Interviewer: The target is a bacterial BON domain-containing protein, and the binder is an antibody Fv. Each chain is numbered sequentially.
Target: MAGPIDLEVNRQVRKILIRHWIDLGRVLFRSVQGSVTVRGTLERIAGVSEPLTPTIVATIFFELKRAPDVRRLTVDLTNWKEEAGNWKRVEASDITPAAPPSTGVGGTYRIADSTP
Starting design: VH: EVQLVESGGGLVQPGGSLRLSCAASGFTLSNYFIHWVRQAPGKGLEWVASIISRRRSTSYADSVKGRFTISADTSKNTAYLQMNSLRAEDTAVYYCARIPDFKSDGFEYFDYWGQGTLVTVSS VL: DIQMTQSPSSLSASVGDRVTITCRASQSIGNDLAWYQQKPGKAPKLLIYSASTLQSGVPSRFSGSRSGTDFTLTISSLQPEDFATYYCQQFDIDTIVATFGQGTKVEIK

The two are predicted to dock like this:
Amino acid sequence: MAGPIDLEVNRQVRKILIRHWIDLGRVLFRSVQGSVTVRGTLERIAGVSEPLTPTIVATIFFELKRAPDVRRLTVDLTNWKEEAGNWKRVEASDITPAAPPSTGVGGTYRIADSTP
Amino acid sequence: EVQLVESGGGLVQPGGSLRLSCAASGFTLSNYFIHWVRQAPGKGLEWVASIISRRRSTSYADSVKGRFTISADTSKNTAYLQMNSLRAEDTAVYYCARIPDFKSDGFEYFDYWGQGTLVTVSS
Amino acid sequence: DIQMTQSPSSLSASVGDRVTITCRASQSIGNDLAWYQQKPGKAPKLLIYSASTLQSGVPSRFSGSRSGTDFTLTISSLQPEDFATYYCQQFDIDTIVATFGQGTKVEIK
């Protein structure tokens, strides 16, 4: 279950994503006792001229791994995957349909249970 | 030189409307959170509204929600506060302020403030 | 919303005194707290950000600290120019909402 430390972890994760202009409506993250899961689609918001590159994606997840109180990071994105320490964009034919609907305020979610 | 200049304050009757402007210079407004903060005479600071136009995200204090609208015109590098259905308790000096560039160490604080514009809501 | 409870509401002190002002957040905000100084008729001026980081150009007699949800602004040796009202402030990036403490007026005797 999420606790007080997870509120602080969520703040740090959101700050890092905002610093990289990530569209928070398409990515979901959850912290449970410092174990962070990131799912959905990692894209920049409209109007940002520089697209996400493997280097920028690596930087984002490096920053997330080093954020205060983050103990573990699990990434399950539809459009990126990590292979042997390198990030690459997933081809359209390889995309796994796993992105859940946005639940409102940018990537924030309720305590996980059987109800939304 | 980073500057924020508020304008558009004045005397208005209860129920009236007023639009405040926050003209920015020395930075590109759309890349920053812009805030309106007000201070009633003899009182403390009260946050009113925030915008970051590049994300199309806005937020309002409960005391103004439904009556005030924050917006921006990126071509004029200016943010606005449209105030409708004004009440006596809206009487205050209105400041605009920004949070630093998202690449700085943090962006939870206001690094630049305007000098304020006075709004008086009185019969 | 996150509430900031600031104390005291006012204090009187002499030049050279150590002055302490506190803020408590209603929930955990990490180090996401700033302190401002405001003089009459002027806009607020940033003193400290990230709970303890001194803004450039601010005298070293100002310092900030955190213990859990309790935050402290300290003026180690009060100077005549430190007559002002001091505010703490947080900004919640999750909700895009800022809140200020109620303010502490420092009067020099």
């Amino acid at each position: 279950m999420a606790g007080p430390i997870d509120l602080e972890v969520n703040r740090q994760v959101r700050k890092i994503l905002i610093r990289h202009w990530i569209d928070l409506g398409r990515v979901l993250f959850r912290s449970v006792q410092g174990s962070v899961t990131v799912r959905g689609t990692l894209e920049r918001i409209a109007g940002v001229s520089e697209p996400l590159t493997p280097t920028i994606v690596a930087t984002i997840f490096f920053e997330l791994k080093r954020a205060p109180d983050v103990r573990r990071l699990t990434v399950d994105l539809t459009n990126w995957k990590e292979e042997a320490g390198n990030w690459k964009r997933v081809e359209a034919s390889d995309i796994t349909p796993a992105a859940p609907p946005s639940t409102g305020v940018g990537g924030t979610y309720r305590i996980a249970d059987s109800t939304p | 030189e980073v500057q924020l200049v508020e304008s558009g304050g004045g005397l208005v009757q209860p129920g009236g409307s007023l639009r405040l402007s926050c003209a920015a210079s020395g930075f590109t407004l759309s890349n920053y959170f812009i805030h309106w903060v007000r201070q009633a005479p003899g009182k403390g600071l009260e946050w009113v509204a925030s915008i970051i136009s590049r994300r199309r995200s806005t937020s309002y204090a409960d005391s103004v929600k439904g009556r005030f609208t924050i917006s921006a015109d990126t071509s004029k590098n200016t943010a606005y506060l449209q105030m409708n259905s004004l009440r006596a308790e809206d009487t205050a000096v209105y400041y605009c302020a920004r949070i630093p560039d998202f690449k700085s160490d943090g962006f939870e604080y206001f690094d630049y403030w305007g000098q304020g514009t006075l709004v008086t809501v009185s019969s | 919303d996150i509430q900031m409870t600031q104390s005291p509401s006012s204090l009187s002190a002499s030049v050279g005194d150590r002055v302490t002002i506190t803020c408590r957040a209603s929930q955990s905000i990490g180090n996401d707290l700033a302190w401002y100084q405001q003089k009459p008729g002027k806009a607020p001026k940033l003193l400290i950000y990230s709970a303890s980081t001194l803004q450039s150009g601010v005298p070293s007699r100002f310092s900030g600290s955190r213990s859990g949800t309790d935050f402290t602004l300290t003026i180690s040796s009060l100077q005549p120019e430190d007559f002002a009202t001091y505010y703490c402030q947080q900004f919640d990036i999750d909700t895009i909402v800022a809140t200020f403490g109620q303010g502490t007026k420092v009067e020099i005797k």
Structures and binding changes alike come from a computer: a model scores predicted interfaces, and nothing here is measured. The first mutant has leucine in place of heavy-chain Ile52 and Arg55, both in CDR-H2, and of light-chain Asp94 in CDR-L3. How does it fare?

Designer: It is predicted to be beneficial, so all three changes carry forward. Heavy-chain Leu52 still packs on the target's Trp21. Arg55 gives up side-chain hydrogen bonds to the target's backbone, but Leu55 keeps the contacts with Ile18, Trp21 and Ile45. Light-chain Asp94 loses a salt bridge with the target's Arg14, while Leu94 reaches Asn10, Arg11 and Arg14. Greasy contact probably repays the lost polar bonds, though the three effects can't be separated.

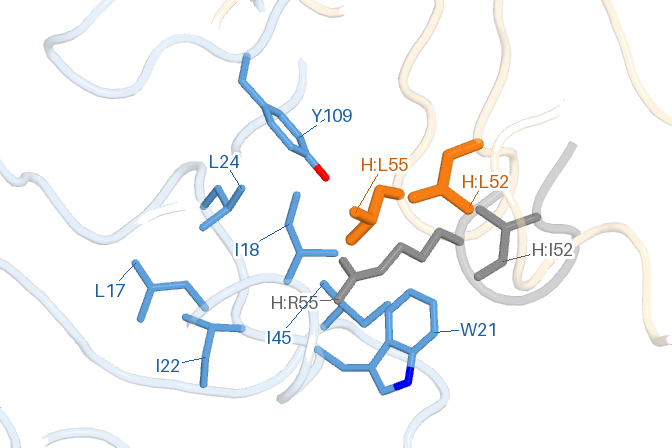
Leucine in place of heavy-chain Ile52 and Arg55 (old side chains gray, new ones orange), near the target's Ile18, Trp21 and Ile45 (blue). These views use one predicted model apiece and draw its polar contacts as dashes; only those that persist from model to model count as bonds in the text.

Interviewer: Next, valine in place of heavy-chain Asn31 in CDR-H1, tyrosine in place of light-chain Gly30 in CDR-L1, and histidine in place of light-chain Leu94?

Designer: The predicted effect is strongly negative, and the best design so far stays. There, Asn31 packs on the target's Trp21, Gly30 makes a backbone hydrogen bond to Glu8, and Leu94 covers Asn10, Arg11 and Arg14. The model can't place this mutant reliably, so no new contacts explain the loss. Histidine, more polar than leucine, may suit that spot less well.

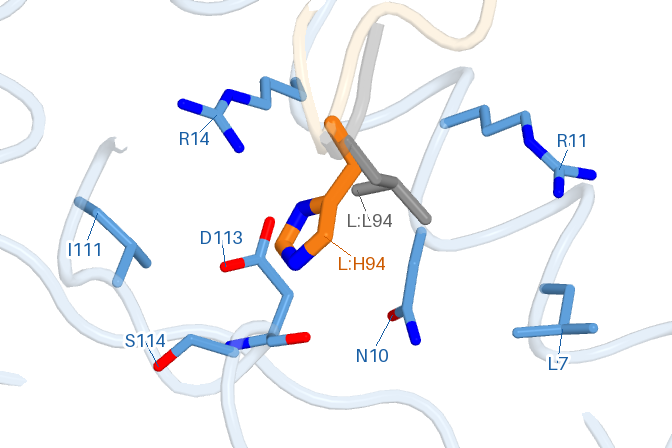
Histidine in place of light-chain Leu94, laid onto the earlier design's pose, near the target's Asn10, Arg11 and Arg14.

Interviewer: What about phenylalanine in place of heavy-chain Leu55, valine in place of heavy-chain Thr58, also in CDR-H2, and asparagine in place of light-chain Leu94?

Designer: Predicted affinity falls plainly, so none of these is kept. Leu55 touches the target's Ile18, Trp21 and Ile45 beforehand, while Thr58 has no steady contact to lose. The mutant's pose is uncertain. Phenylalanine may be too bulky at 55, and asparagine lacks leucine's greasy surface at 94, but the blame can't be divided.

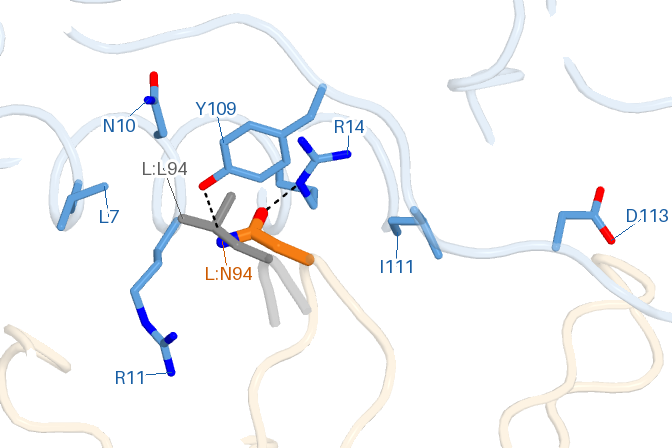
Asparagine in place of light-chain Leu94, near the target's Asn10, Arg11 and Arg14.

Interviewer: Now leucine at three places: for heavy-chain Ser57 in CDR-H2, heavy-chain Phe107 in CDR-H3, and light-chain Ile96 in CDR-L3.

Designer: This mutant is predicted to be highly beneficial and becomes the best design so far, with all three changes. Ser57 has no steady contact, whereas Leu57 packs on the target's Ile111. Light-chain Leu96 meets Ile111 too, where Ile96 only grazes Arg14. Leu107 stays on Lys15, as Phe107 does. Added hydrophobic contact around Ile111 is a likely reason. Nearby, heavy-chain Arg54 now hydrogen-bonds to the target's Ser49.

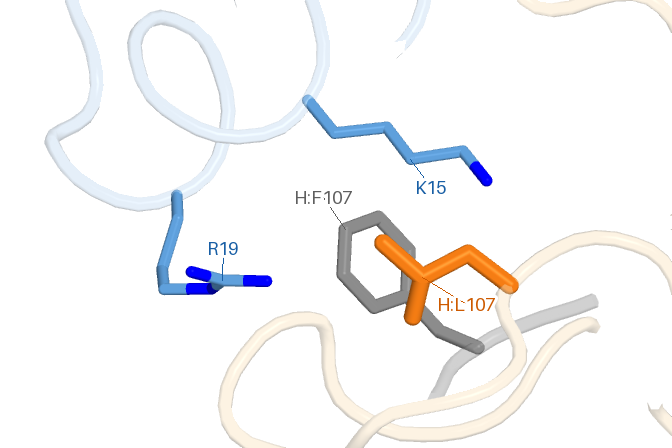
Leucine in place of heavy-chain Phe107, near the target's Lys15 and Arg19.

Interviewer: Suppose lysine replaces light-chain Asp92 and proline replaces light-chain Thr95, both in CDR-L3?

Designer: Predicted affinity drops sharply, and the changes are dropped. Asp92 forms a salt bridge with the target's Arg11; lysine puts a positive charge near another, which probably hurts. Thr95 makes no steady contact, so proline's share is unclear, as is the mutant's pose.

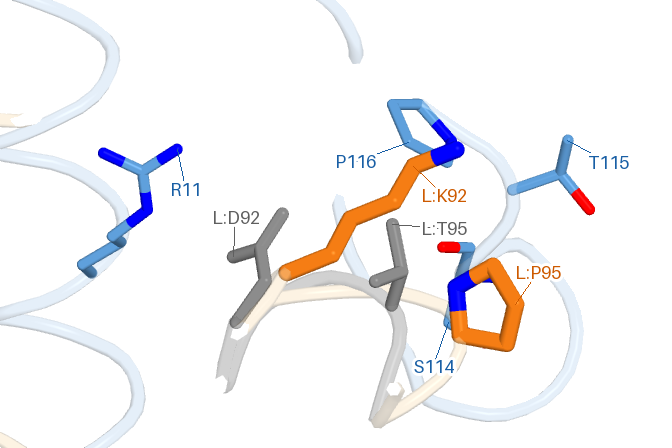
Lysine in place of light-chain Asp92 and proline in place of Thr95, laid onto the earlier design's pose, near the target's Arg11 and Thr115.

Interviewer: And three changes in CDR-H3: glycine in place of heavy-chain Pro100, proline in place of Phe102, and serine in place of Gly106?

Designer: They are predicted to be neutral together, so the best design so far is unchanged. Phe102 packs on the target's Ile18 and Arg19 and makes a backbone hydrogen bond to Arg19. Pro102 swaps all that for contact with Trp21, and heavy-chain Leu57 gains Leu24. These gains may offset the losses. Positions 100 and 106 have no steady contact before or after.

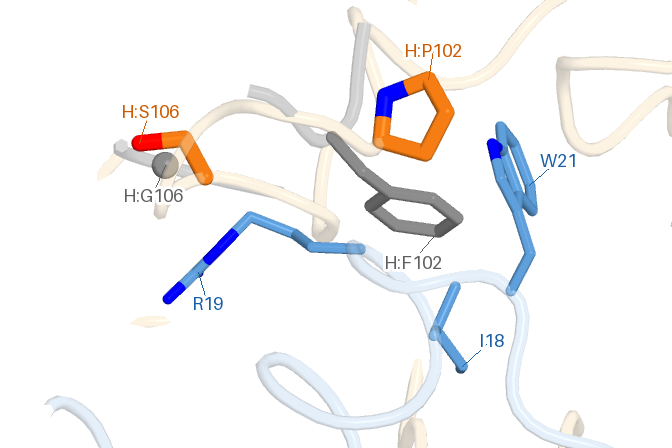
Proline in place of heavy-chain Phe102 and serine in place of Gly106, near the target's Ile18, Arg19 and Trp21.

Interviewer: How about glutamate in place of heavy-chain Phe102, tryptophan in place of light-chain Asp92, and aspartate in place of light-chain Leu94?

Designer: The mutant is predicted to be strongly deleterious and goes no further. Tryptophan can't replace the charge that Asp92 offers the target's Arg11, a plausible cost. Leu94 is also lost, with its contacts on Asn10, Arg11, Arg14 and Tyr109. No trustworthy pose shows what glutamate does beside Arg19.

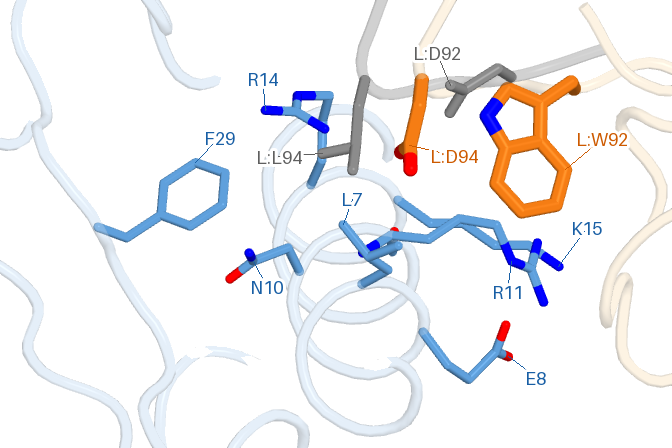
Aspartate in place of light-chain Leu94 and tryptophan in place of Asp92, near the target's Asn10, Arg11 and Arg14.

Interviewer: Then leucine in place of heavy-chain Asn31, tryptophan in place of heavy-chain Arg54, and isoleucine in place of light-chain Ser28 in CDR-L1?

Designer: A large fall in affinity is predicted, and the best design so far stands. Arg54 packs on the target's Trp21 and hydrogen-bonds to Ser49; tryptophan lacks arginine's charge. Ser28 hydrogen-bonds to Glu8 through its side chain, which isoleucine can't do. Either loss could matter, but the mutant's own contacts are unresolved.

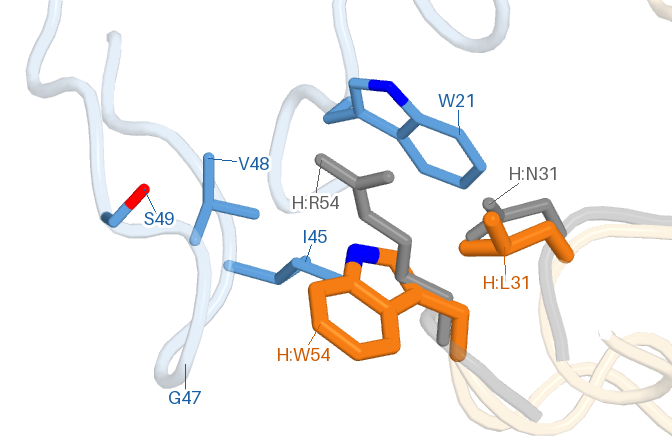
Tryptophan in place of heavy-chain Arg54 and leucine in place of Asn31, near the target's Trp21, Ile45 and Ser49.

Interviewer: What do glycine in place of heavy-chain Leu107, proline in place of light-chain Ile93, and aspartate in place of light-chain Thr95 do?

Designer: The predicted effect is negative, and large; nothing is carried forward. Ile93 packs on the target's Arg11, Arg14, Lys15 and Ile18, and its backbone hydrogen-bonds to Arg14. Proline has no backbone N–H and is more rigid, so it may disturb this loop. Glycine also strips away the side chain that packs on Lys15. Again, the predicted pose is too uncertain to apportion the damage.

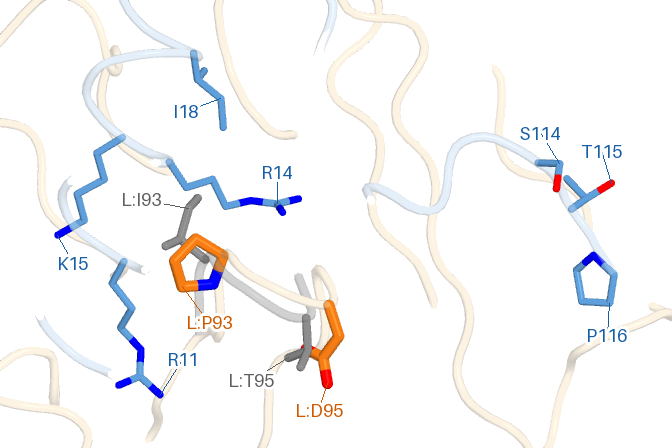
Proline in place of light-chain Ile93 and aspartate in place of Thr95, near the target's Arg11, Arg14, Lys15 and Ile18.

Interviewer: Consider threonine in place of heavy-chain Arg54, glycine in place of heavy-chain Arg56, and glutamate in place of light-chain Ser28.

Designer: This one is predicted to be far weaker, so it is set aside. Here the contacts are readable. Thr54 only brushes the target's Trp21 and Ile45, and the bond to Ser49 goes. Gly56 loses Arg56's packing on Ile45. Glu28 keeps a backbone hydrogen bond to Arg11 but loses the side-chain one to Glu8, where like charges probably repel.

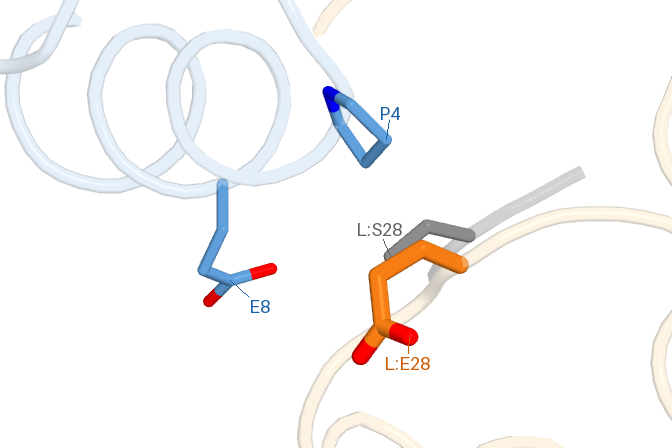
Glutamate in place of light-chain Ser28, near the target's Pro4 and Glu8.

Interviewer: Next come tyrosine in place of heavy-chain Leu52, isoleucine in place of heavy-chain Leu107, and glycine in place of light-chain Ser28.

Designer: Predicted affinity falls steeply, and all three are discarded. Glycine has no side chain to hydrogen-bond to the target's Glu8, a possible factor. Leu52 packs on Trp21 and Leu107 on Lys15 beforehand, but with no dependable pose, the cost of tyrosine or isoleucine can't be read.

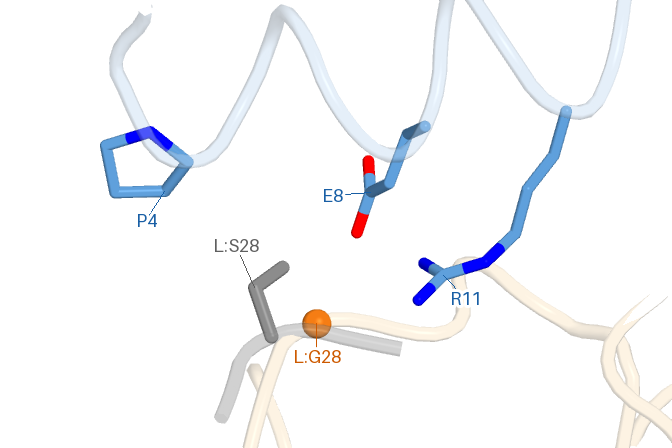
Glycine in place of light-chain Ser28, near the target's Pro4, Glu8 and Arg11.

Interviewer: Does it help to put glycine in place of heavy-chain Arg54 and Arg56, with aspartate in place of light-chain Leu96?

Designer: No, the mutant is predicted to be much worse, and the best design so far remains. Asp96 gains a salt bridge with the target's Arg14 but gives up Ile111. Gly54 barely reaches Trp21 and Ile45, and Gly56 reaches nothing steadily. The new charge pair apparently doesn't repay the lost side-chain contacts.

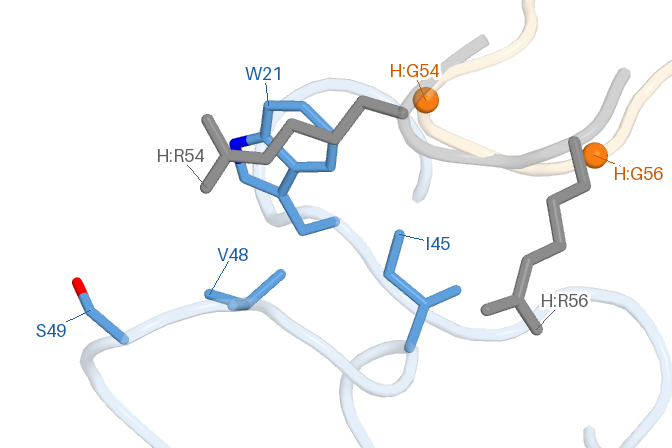
Glycine in place of heavy-chain Arg54 and Arg56, near the target's Trp21, Ile45 and Ser49.

Interviewer: And tyrosine in place of heavy-chain Phe102 with leucine in place of light-chain Ser28?

Designer: Strongly deleterious, by prediction, so neither change is kept. Tyr102 has no steady contact, losing Phe102's hold on the target's Ile18 and Arg19. Leu28 keeps its backbone hydrogen bond to Arg11 but can't make the side-chain bond to Glu8. Both losses may contribute.

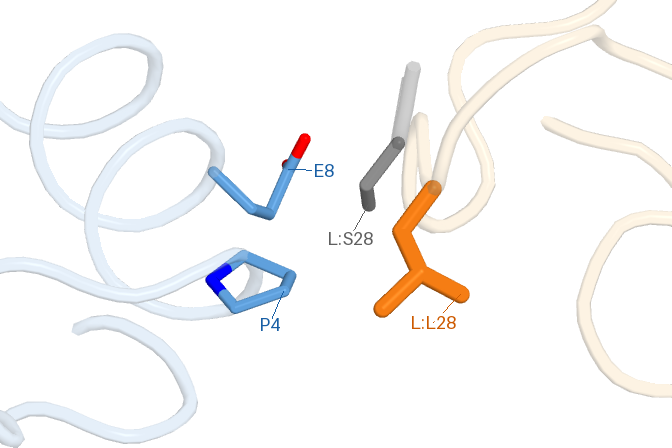
Leucine in place of light-chain Ser28, near the target's Pro4 and Glu8.

Interviewer: What of phenylalanine in place of light-chain Leu94 and valine in place of light-chain Leu96?

Designer: The prediction is a large loss, and the best design so far holds. Phe94 still covers the target's Asn10, Arg11 and Arg14, trading Tyr109 for Phe29, so its contacts don't explain the fall. Val96 is shorter and loses Ile111, which may be part of it. Heavy-chain Arg54 also loses its bond to Ser49.

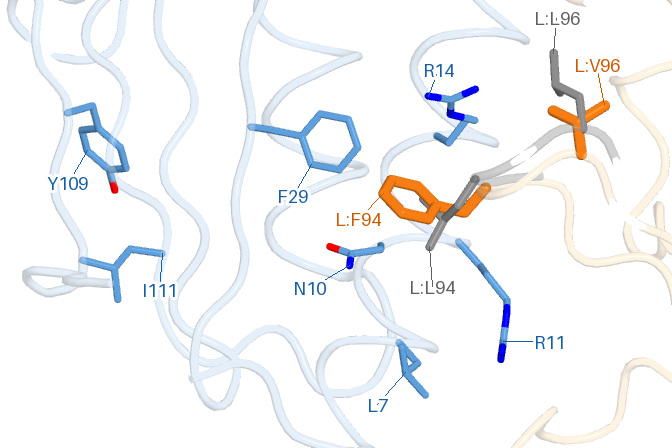
Phenylalanine in place of light-chain Leu94 and valine in place of Leu96, near the target's Arg11, Arg14, Phe29 and Ile111.

Interviewer: Now glutamate in place of heavy-chain Arg54, leucine in place of heavy-chain Phe102, and aspartate in place of light-chain Leu94?

Designer: Predicted binding is far poorer, and the mutant is rejected. Glutamate reverses the charge of Arg54, and aspartate removes Leu94's greasy surface over the target's Asn10, Arg11 and Arg14. Either may hurt, but the model settles on no clear pose, and leucine's part at 102 stays unknown.

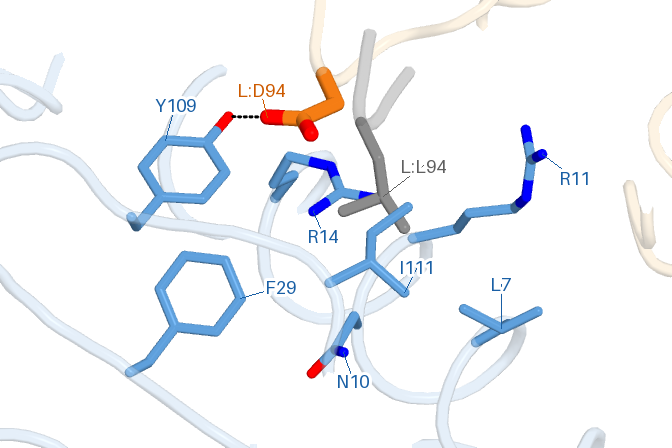
Aspartate in place of light-chain Leu94, near the target's Asn10, Arg11, Arg14 and Tyr109.

Interviewer: How do glycine in place of heavy-chain Ile99 and proline in place of heavy-chain Phe102 compare?

Designer: The predicted effect is positive, a plain gain, and both changes are adopted. Pro102 again leaves the target's Ile18 and Arg19 for Trp21. Heavy-chain Leu57 gains Leu24, and heavy-chain Lys103 packs on Arg19. Position 99 has no steady contact either way, so the contacts don't show what glycine adds.

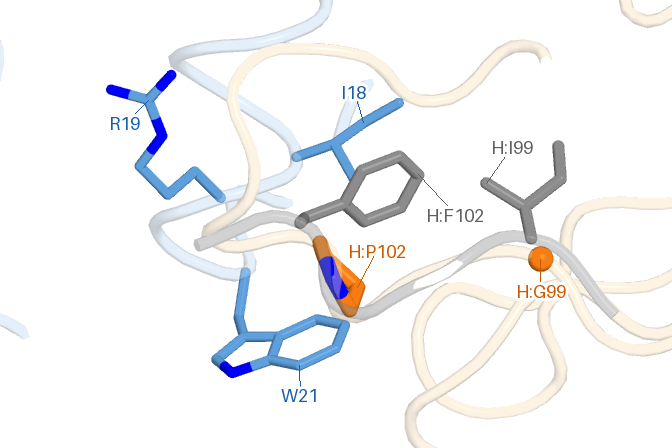
Glycine in place of heavy-chain Ile99 and proline in place of Phe102, near the target's Ile18, Arg19 and Trp21.

Interviewer: Which design is the overall best?

Designer: That last mutant, predicted to bind far better than the starting design. It combines heavy-chain Leu52, Leu55, Leu57, Gly99, Pro102 and Leu107 with light-chain Leu94 and Leu96.
Final design: VH: EVQLVESGGGLVQPGGSLRLSCAASGFTLSNYFIHWVRQAPGKGLEWVASILSRLRLTSYADSVKGRFTISADTSKNTAYLQMNSLRAEDTAVYYCARGPDPKSDGLEYFDYWGQGTLVTVSS VL: DIQMTQSPSSLSASVGDRVTITCRASQSIGNDLAWYQQKPGKAPKLLIYSASTLQSGVPSRFSGSRSGTDFTLTISSLQPEDFATYYCQQFDILTLVATFGQGTKVEIK

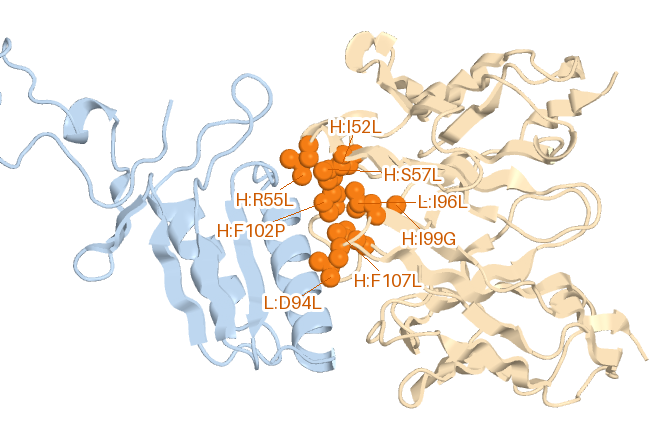
The whole final complex, with the target pale blue, the binder pale orange, and the side chains that differ from the start as orange spheres.

Interviewer: So what does this target want from a binder?

Designer: The predictions favor two kinds of surface. Against the target's Trp21, Ile18 and Leu24, the heavy chain does best with compact greasy side chains: leucine at 52, 55 and 57, and proline at 102, which is neutral in one mutant and part of a gain in another. Arginine is favored at 54 and 56, because every mutant replacing it falls badly, though always alongside other changes.

Against the target's positive Arg11, Arg14 and Lys15, the light chain keeps aspartate at 92, isoleucine at 93 and leucine at 94. Leucine at 96 and serine at 28 are also favored, as is heavy-chain Leu107.

What to avoid, with the same caution about combined changes, is lysine or tryptophan at light-chain 92, proline at 93, polar or acidic replacements at 94, and any tested replacement of Ser28. Nor does a new salt bridge guarantee a gain: Asp96 makes one, and its mutant is still predicted to be much worse.